The starting design was a 113-residue nanobody directed against a TonB-dependent receptor sequence from a Flavobacteriaceae bacterium. All structures and binding outcomes described here came from computational prediction, not measurement.

Target sequence: MKISTKTRMIIATCLILTASISYSQQLITGNILDDSGKQIAFASVIEPETSFGTTTNKKGEFTLNIKKLPTKVTISSLNHIQKTIVVNSTENITVILQNRKKKKSSKE

Starting nanobody: DVQLVESGGGLVQPGGSLRLSCAASESIIPLYFMAWYRQGPGEQRELVAVISPDGDAAYADSVKGRFTISRDNAKNMVYLLMSNLRPEDTAVYYCNRNGIGPWGQGTQVTVSS

Backbone model:
């Protein structure tokens, strides 16, 4: 007994759908810099919605697994003001954190 | 999900000391960068100290020389020893896996004369 053309199409469609489901996870990569352009090591890079996160390496680089775009990402580091951004694509991103300045001259 | 419980906060005079403790519901602390954050009234949460799985520690400039983060992997604990406390250290202190996962309730530290 031969499988009908309509049955073959249904089977092929199901296989395509399962493959698509398997491919849904995405990687975003990026760099974290301070406001002078220096790399920030060991910064926290977190997707609040999923509780997934990573830490930047010595070069301020990170790789984060995400399930869907767009998503929010929160970046924090020692001596810097925390920042939340919206990530719309998997293109490499650069995030600049503002220094948390405390010691200013007494004048000015 | 892993739960983190902070304790050891309280009211203390300027110049005083406190030791904060962080316990995890699961034995996972040895695997992660662990961190202490604080949030003062009307302020954003601020990273105060971080410790690597290998025990390397780093501190915010505002607390360097006064605070010490440590870990006891066998007990699944992280600590923050705070000394020479100042009124500006008043905040709710949180332990976290370097920002990953849900936050605990925190522990209040109040430095007031």
């Amino acid at each position: 007994m031969k499988i009908s053309t309509k049955t073959r199409m249904i089977i092929a469609t199901c296989l395509i759908l399962t493959a698509s489901i398997s491919y849904s996870q995405q990687l975003i990569t990026g760099n974290i810099l301070d406001d002078s352009g220096k790399q920030i090591a060991f910064a926290s890079v977190i997707e609040p919605e999923t509780s997934f996160g990573t830490t930047t390496n010595k070069k301020g680089e990170f790789t984060l697994n995400i399930k869907k775009l767009p998503t929010k990402v929160t970046i924090s580091s020692l001596n810097h003001i925390q920042k939340t951004i919206v990530v719309n694509s998997t293109e490499n991103i650069t995030v600049i954190l503002q220094n948390r300045k405390k010691k200013k001259s007494s004048k000015e | 999900d892993v739960q983190l419980v902070e304790s050891g906060g309280g009211l203390v005079q300027p110049g005083g000391s406190l030791r904060l403790s962080c316990a995890a519901s699961e034995s996972i602390i040895p695997l992660y960068f662990m961190a202490w954050y604080r949030q003062g009234p009307g302020e954003q949460r601020e990273l105060v100290a971080v410790i690597s799985p290998d025990g390397d520690a780093a501190y915010a400039d505002s607390v360097k020389g006064r605070f010490t983060i440590s870990r006891d992997n066998a007990k699944n604990m992280v600590y923050l020893l705070m000394s020479n406390l100042r009124p500006e250290d008043t905040a709710v202190y949180y332990c976290n896996r370097n920002g990953i996962g849900p936050w605990g309730q925190g522990t209040q530290v109040t430095v007031s004369s």

Residues are numbered sequentially along each chain, without an antibody numbering scheme. In CDR3, Asn98 hydrogen-bonded to target Ser44 and Thr55, Ile100 lay against target Ile46 and Gly53, and Gly101 formed a backbone hydrogen bond with target Ser51. Phe33 of CDR1 met target Phe42 and Thr55, while Val50 of CDR2 met target Leu78. From the framework, Glu46 contacted target Arg100, Leu47 rested on target Ser77 and Leu78, and Asp61 hydrogen-bonded to target Asn79. Each candidate carried one or more replacements in the nanobody and was compared with the running best.

## Candidate 1: N98L

N98L replaced the CDR3 asparagine that bonded to target Ser44 and Thr55. Its predicted effect on binding was neutral, and the starting design remained the running best. Leu98 lost the hydrogen bonds but lay against target Thr55, so nonpolar contact may have offset the polar loss.

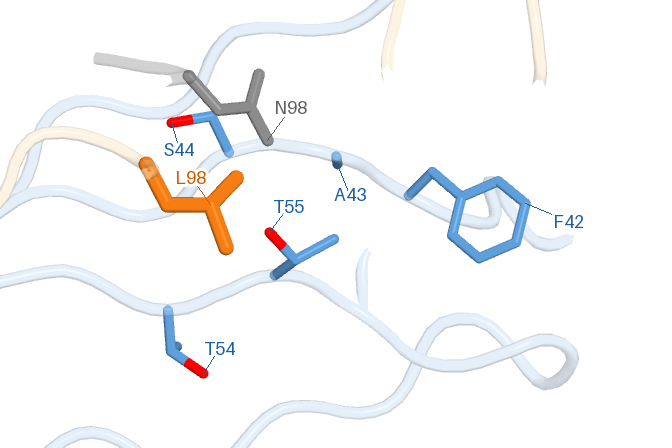
N98L near target Phe42, Ser44 and Thr55, with the old side chain gray, the new one orange and target residues blue. Only one of the repeated predictions is pictured each time, with dashes for its possible hydrogen bonds; the text counts only contacts that most of the models share.

## Candidate 2: I29V + N98Y

I29V shortened a CDR1 residue with no persistent target contact, while N98Y replaced the same hydrogen-bonding asparagine. The predicted consequence for complex formation was a gain, and this became the running best.

Val29 stayed clear of the target. Tyr98 kept the backbone bond to Ser44, lay across target Ala43, Ser44 and Thr55, and hydrogen-bonded to the backbone of target Phe42. A broad ring with a polar tip plausibly suited these small strand residues and their accessible backbone, although the two replacements were not separated.

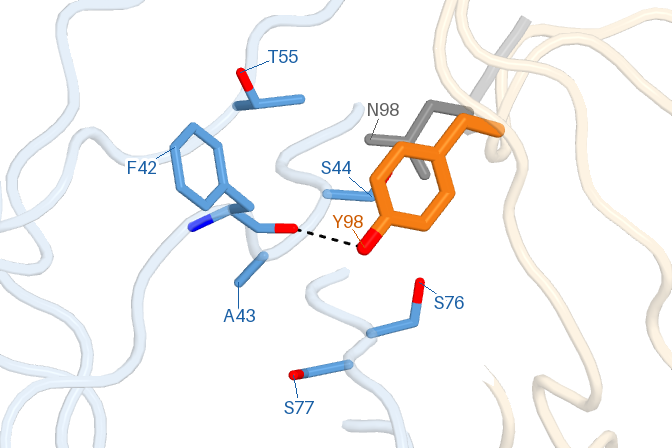
N98Y with target Phe42, Ala43, Ser44 and Thr55.

## Candidate 3: Y98L + G99S

Y98L removed the ring spanning target Phe42, Ala43, Ser44 and Thr55, and G99S added a side chain to a CDR3 glycine that grazed target Ser44 and Ile46. Once both were made, the predicted interaction was severely undermined. No reliable binding arrangement emerged, so loss of the ring could not be distinguished from loss of glycine's flexibility.

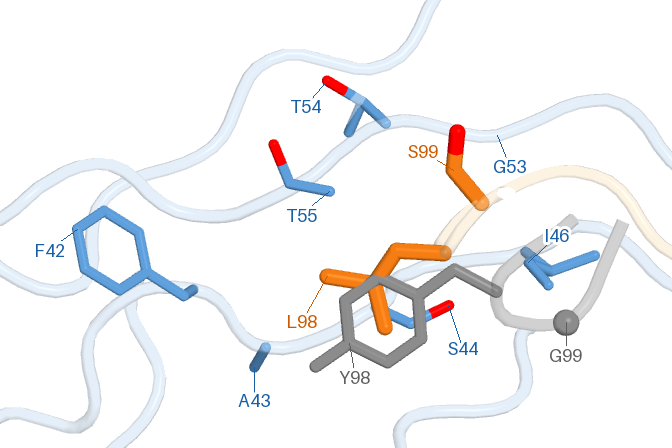
Y98L + G99S with target Phe42, Ser44, Ile46 and Thr55.

## Candidate 4: P53I + A58M + Y98G

In CDR2, Pro53 had no persistent target contact and Ala58 brushed target Leu78. P53I + A58M + Y98G changed both and stripped away the Tyr98 side chain. The predicted outcome was a large loss of affinity, with the nanobody's placement uncertain. Glycine could supply none of the ring's contacts, a likely but unisolated cause.

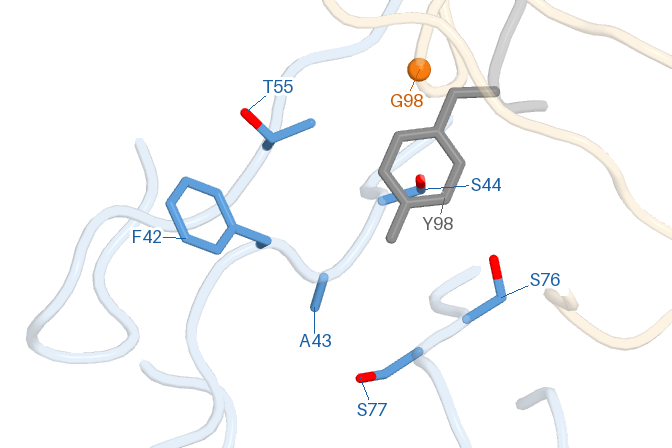
Y98G with target Phe42, Ala43, Ser44 and Thr55.

## Candidate 5: Y59D + Y98V

Y59D put a charge in place of a CDR2 tyrosine at the edge of target Leu78 and Asn79, while Y98V replaced the ring beside target Ser44. The pair strongly destabilized the modelled complex, leaving no dependable arrangement. Valine was probably too short to reach the target's Phe42 backbone, though the aspartate may also have contributed.

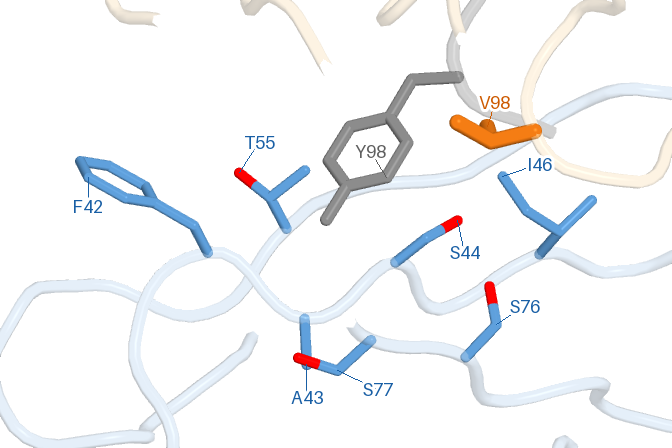
Y98V with target Phe42, Ser44 and Thr55.

## Candidate 6: Y98Q + I100L + G101T

Besides Tyr98, this candidate changed CDR3 residues Ile100, now only lightly touching target Ile46 and Ser51, and Gly101, which grazed Ser51. The predicted effect on binding was unfavorable.

Gln98 bonded to target Ser44 and Thr55, Leu100 met target Ile46 and Phe52, and Thr101 bonded to target Ser51. These contacts apparently did not compensate for losing the ring's interactions and the contact between nanobody Glu46 and target Arg100.

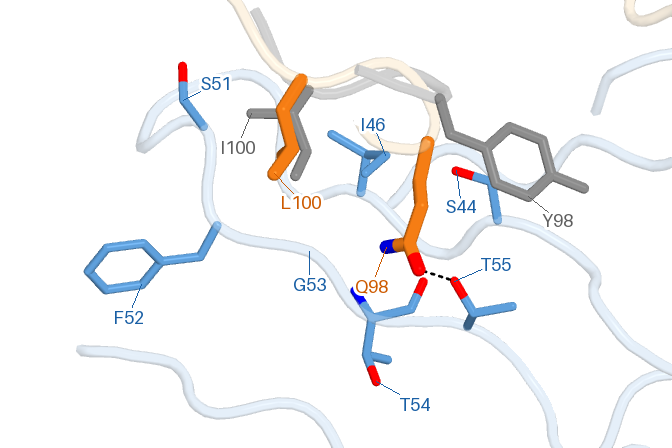
Y98Q + I100L with target Ser44, Ile46, Phe52 and Thr55.

## Candidate 7: V50I + G99N

V50I enlarged the CDR2 valine resting on target Leu78, and G99N replaced the glycine near target Ser44 and Ile46. The predicted consequence for complex formation was a loss. Ile50 retained the Leu78 contact and Asn99 reached Ile46. The contacts offered no clear explanation, although asparagine may have restricted the loop.

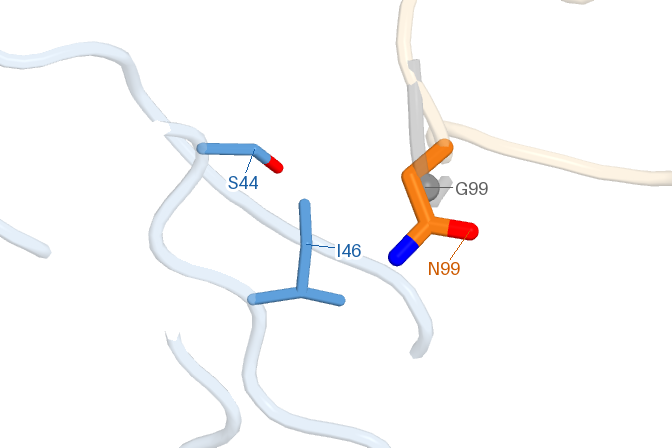
G99N with target Ser44 and Ile46.

## Candidate 8: G99T

G99T alone altered the glycine that skirted target Ser44 and Ile46. With this replacement, the predicted interaction was weakened. Thr99 met target Gly53 and Thr54, so added contact was not sufficient. The loop may have needed a backbone shape that glycine adopts more easily than other residues.

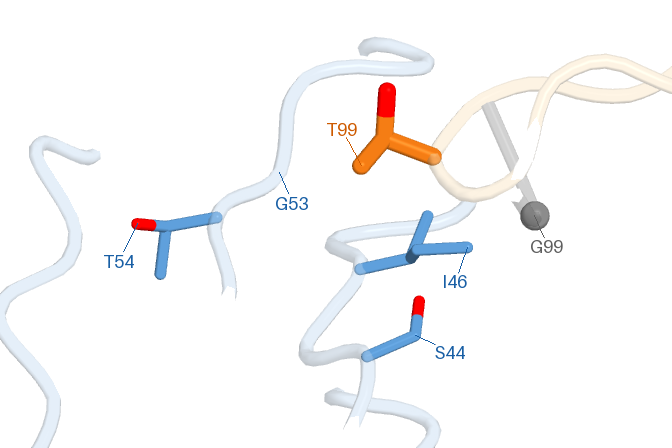
G99T with target Ser44, Ile46, Gly53 and Thr54.

## Candidate 9: A58W

A58W introduced a large ring where alanine had brushed target Leu78. The predicted outcome was a steep loss of affinity. Trp58 lay against target Phe42 and Leu78, but Tyr98 lost its contact with target Ala43 and its backbone bond to target Ser44. The rigid bulk probably shifted the nanobody, gaining local contact at the expense of CDR3.

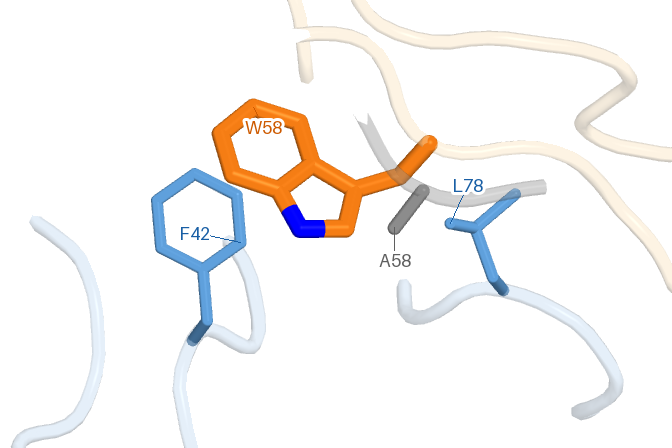
A58W with target Phe42 and Leu78.

## Candidate 10: Y98I + G99L + I100V

These aliphatic replacements covered the CDR3 stretch facing target Phe42 through Ser44, Ile46, Ser51 and Thr55. They greatly destabilized the predicted complex, and no trustworthy arrangement was found. Hydrophobicity alone seemed unable to substitute for the tyrosine and glycine, though individual effects were unresolved.

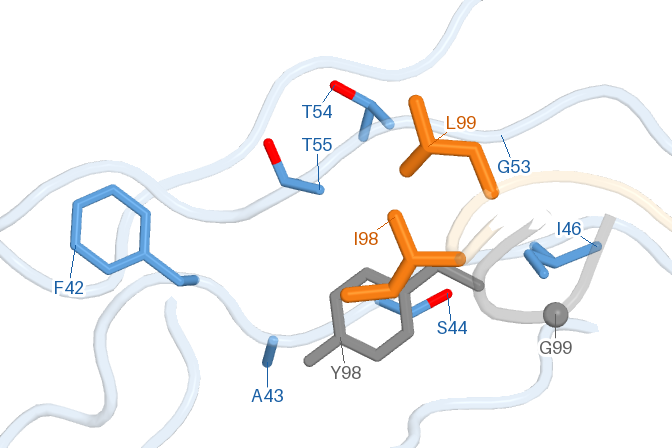
Y98I + G99L with target Phe42, Ser44, Ile46 and Thr55.

## Candidate 11: I100Q

I100Q placed a polar side chain where isoleucine lightly touched target Ile46 and Ser51. The computed effect on binding was strongly unfavorable. Gln100 kept similarly marginal contacts, yet Tyr98 lost its contact with target Ala43 and its backbone bond to target Ser44. Ile100 may therefore have helped to position the loop despite touching little of the target.

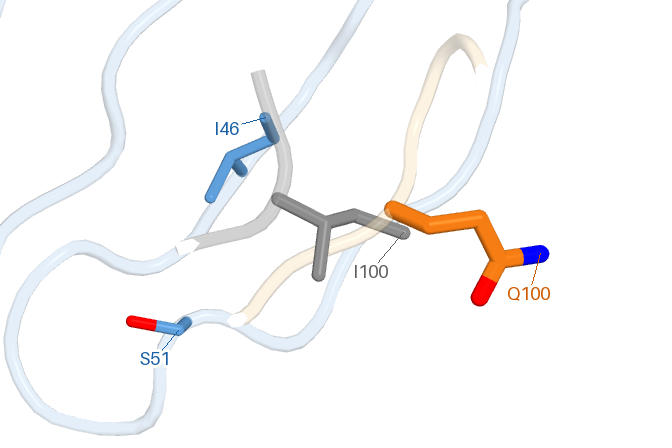
I100Q with target Ile46 and Ser51.

## Candidate 12: Y98H

Y98H substituted a smaller polar ring for the tyrosine spanning target Phe42, Ala43, Ser44 and Thr55. The predicted consequence for the complex was a loss. His98 preserved the hydrogen bonds to Phe42 and Ser44 and still met Thr55, but no longer covered Ala43. This single replacement suggested that ring coverage mattered alongside hydrogen bonding.

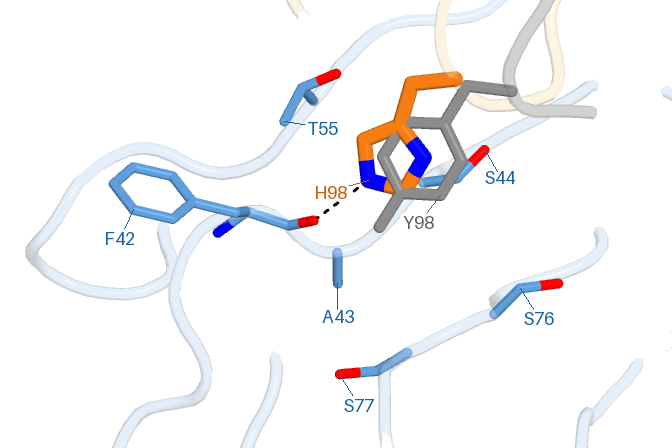
Y98H with target Phe42, Ala43, Ser44 and Thr55.

## Candidate 13: G101L

G101L added a hydrophobic side chain to the glycine near target Ser51. Once it was made, the modelled interaction was undermined. Leu101 only skimmed target Pro48 and Ser51, and so probably sacrificed backbone freedom for little buried surface.

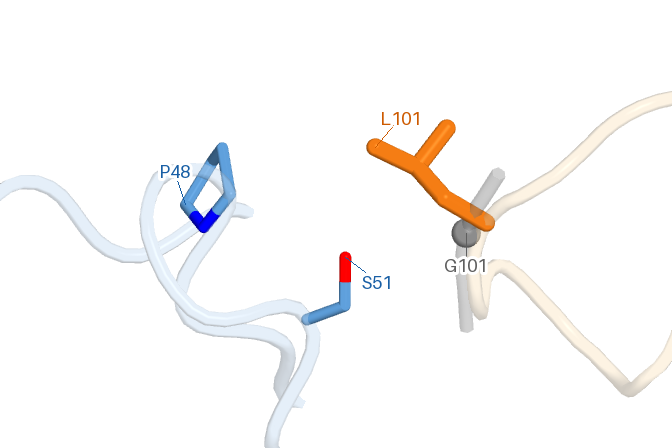
G101L with target Pro48 and Ser51.

## Candidate 14: P53S + Y98F + G99F

P53S changed the noncontacting CDR2 proline, Y98F removed the hydroxyl from the ring that bonded to target Phe42, and G99F added bulk near target Ser44 and Ile46. The predicted outcome was a large loss of affinity, without a credible binding arrangement. Because Gly99 changed too, this did not establish that the hydroxyl was essential.

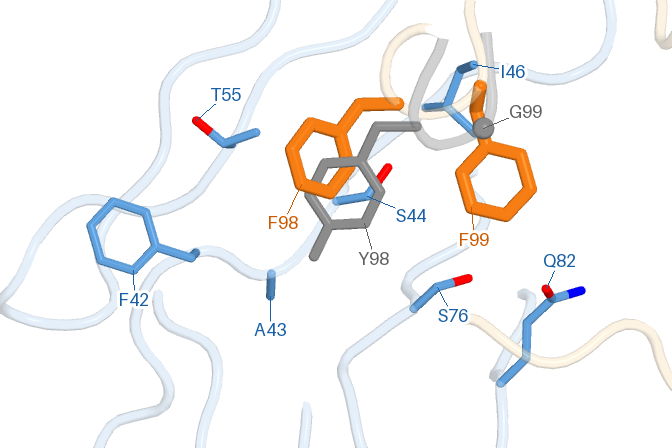
Y98F + G99F with target Phe42, Ser44, Ile46 and Thr55.

## Candidate 15: G99D + I100T + G101Y

This candidate retained Tyr98 but replaced the following residues, which lightly touched target Ser44, Ile46 and Ser51. The changes sharply destabilized the predicted complex. Asp99 lay against target Ile46, while Thr100 and Tyr101 merely grazed Ile46 and Ser51, respectively. A charge against a nonpolar residue, together with the loss of both glycines, may have been responsible.

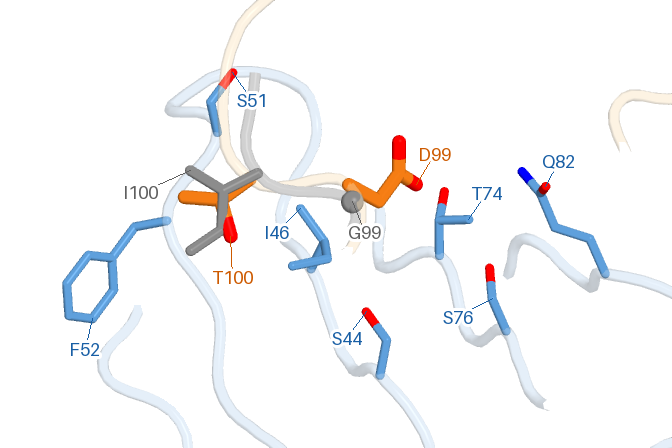
G99D + I100T with target Ser44, Ile46 and Ser51.

## Candidate 16: V29L + A58E + Y98L

The replacements involved noncontacting Val29, Ala58 at the margin of target Leu78, and Tyr98 on the target strands. Their predicted effect on binding was unfavorable. Leu29 remained away from the target, Glu58 only brushed Leu78, and Ile100 gained contact with target Gly53. Leu98 kept just the backbone bond to target Ser44, making loss of the ring the likeliest explanation.

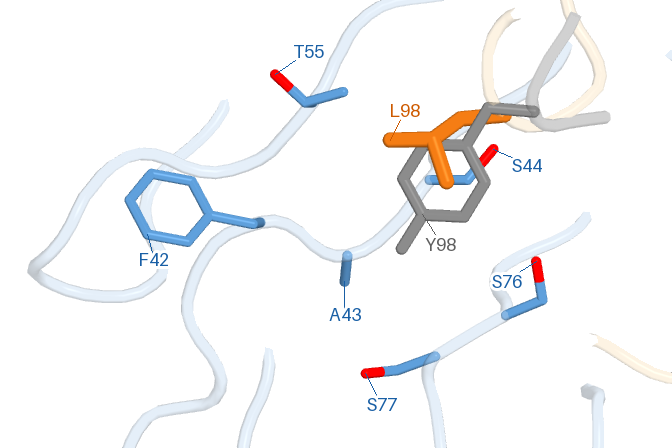
Y98L with target Phe42, Ala43, Ser44 and Thr55.

## Candidate 17: F33N

Phe33 of CDR1 had initially met target Phe42 and Thr55 but had no persistent contact in the running best. The predicted consequence of F33N for complex formation was a gain, and it became the running best. Asn33 settled against target Phe42. With Tyr98 occupying the neighboring surface, a smaller residue may have fitted more readily than a second ring.

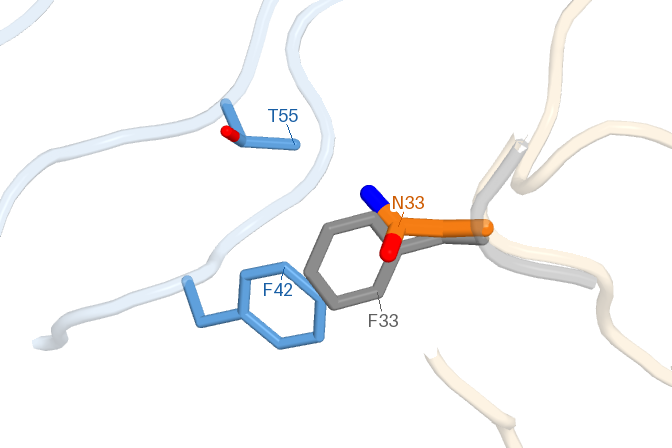
F33N with target Phe42 and Thr55.

## Candidate 18: P30R + P53I + A58Q

P30R and P53I replaced noncontacting prolines in CDR1 and CDR2, while A58Q lengthened the residue bordering target Leu78. Once these were made, the predicted interaction was strengthened, giving a new running best.

Arg30 and Ile53 made no lasting target contact, and Gln58 only grazed target Phe42 and Leu78. These contacts did not explain the gain. Removing the prolines may have relaxed the loops, but no single replacement could be credited.

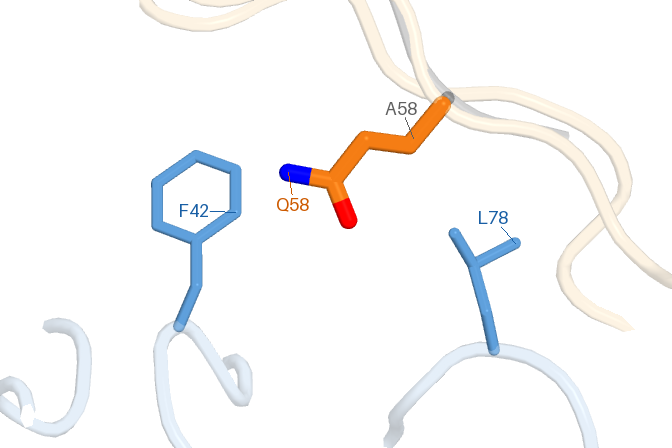
A58Q with target Phe42 and Leu78.

## The resulting design and the target's preferences

The best design overall carried I29V + P30R + F33N + P53I + A58Q + N98Y. It was predicted to bind far better than the starting design, with a confidently modelled interface.

Final nanobody: DVQLVESGGGLVQPGGSLRLSCAASESIVRLYNMAWYRQGPGEQRELVAVISIDGDAQYADSVKGRFTISRDNAKNMVYLLMSNLRPEDTAVYYCNRYGIGPWGQGTQVTVSS

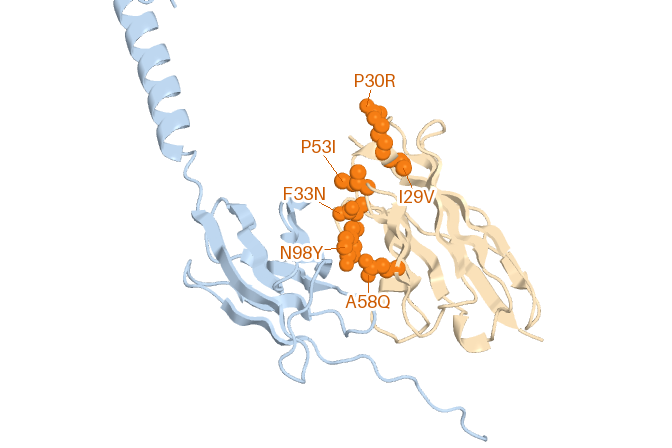
The final complex, with the target pale blue, the nanobody pale orange and side chains that differ from the start shown as orange spheres.

The predictions favored tyrosine at nanobody position 98, covering target Phe42, Ala43, Ser44 and Thr55 while hydrogen-bonding to the Phe42 backbone and, through its own backbone, to Ser44. They also favored retaining the Gly99, Ile100 and Gly101 that followed it, with the nonpolar Ile100 finally resting on target Ser51. Beside target Phe42, compact Asn33 was preferred to phenylalanine, and Val50 supplied nonpolar contact.

The framework completed the modelled interface. Tyr37 hydrogen-bonded to target Ser76, Leu47 lay against target Ser77 and Leu78, Asp61 bonded to target Asn79, and Glu46 met target Arg100. These positions were never varied, so their best side chains remained unknown.

The predictions argued against smaller or aliphatic substitutes for Tyr98, side chains on the CDR3 glycines, a polar residue at position 100, and tryptophan at position 58, where flexible glutamine was accommodated. Above all, they disfavored new contacts that came at the cost of Tyr98's fit against the target strands.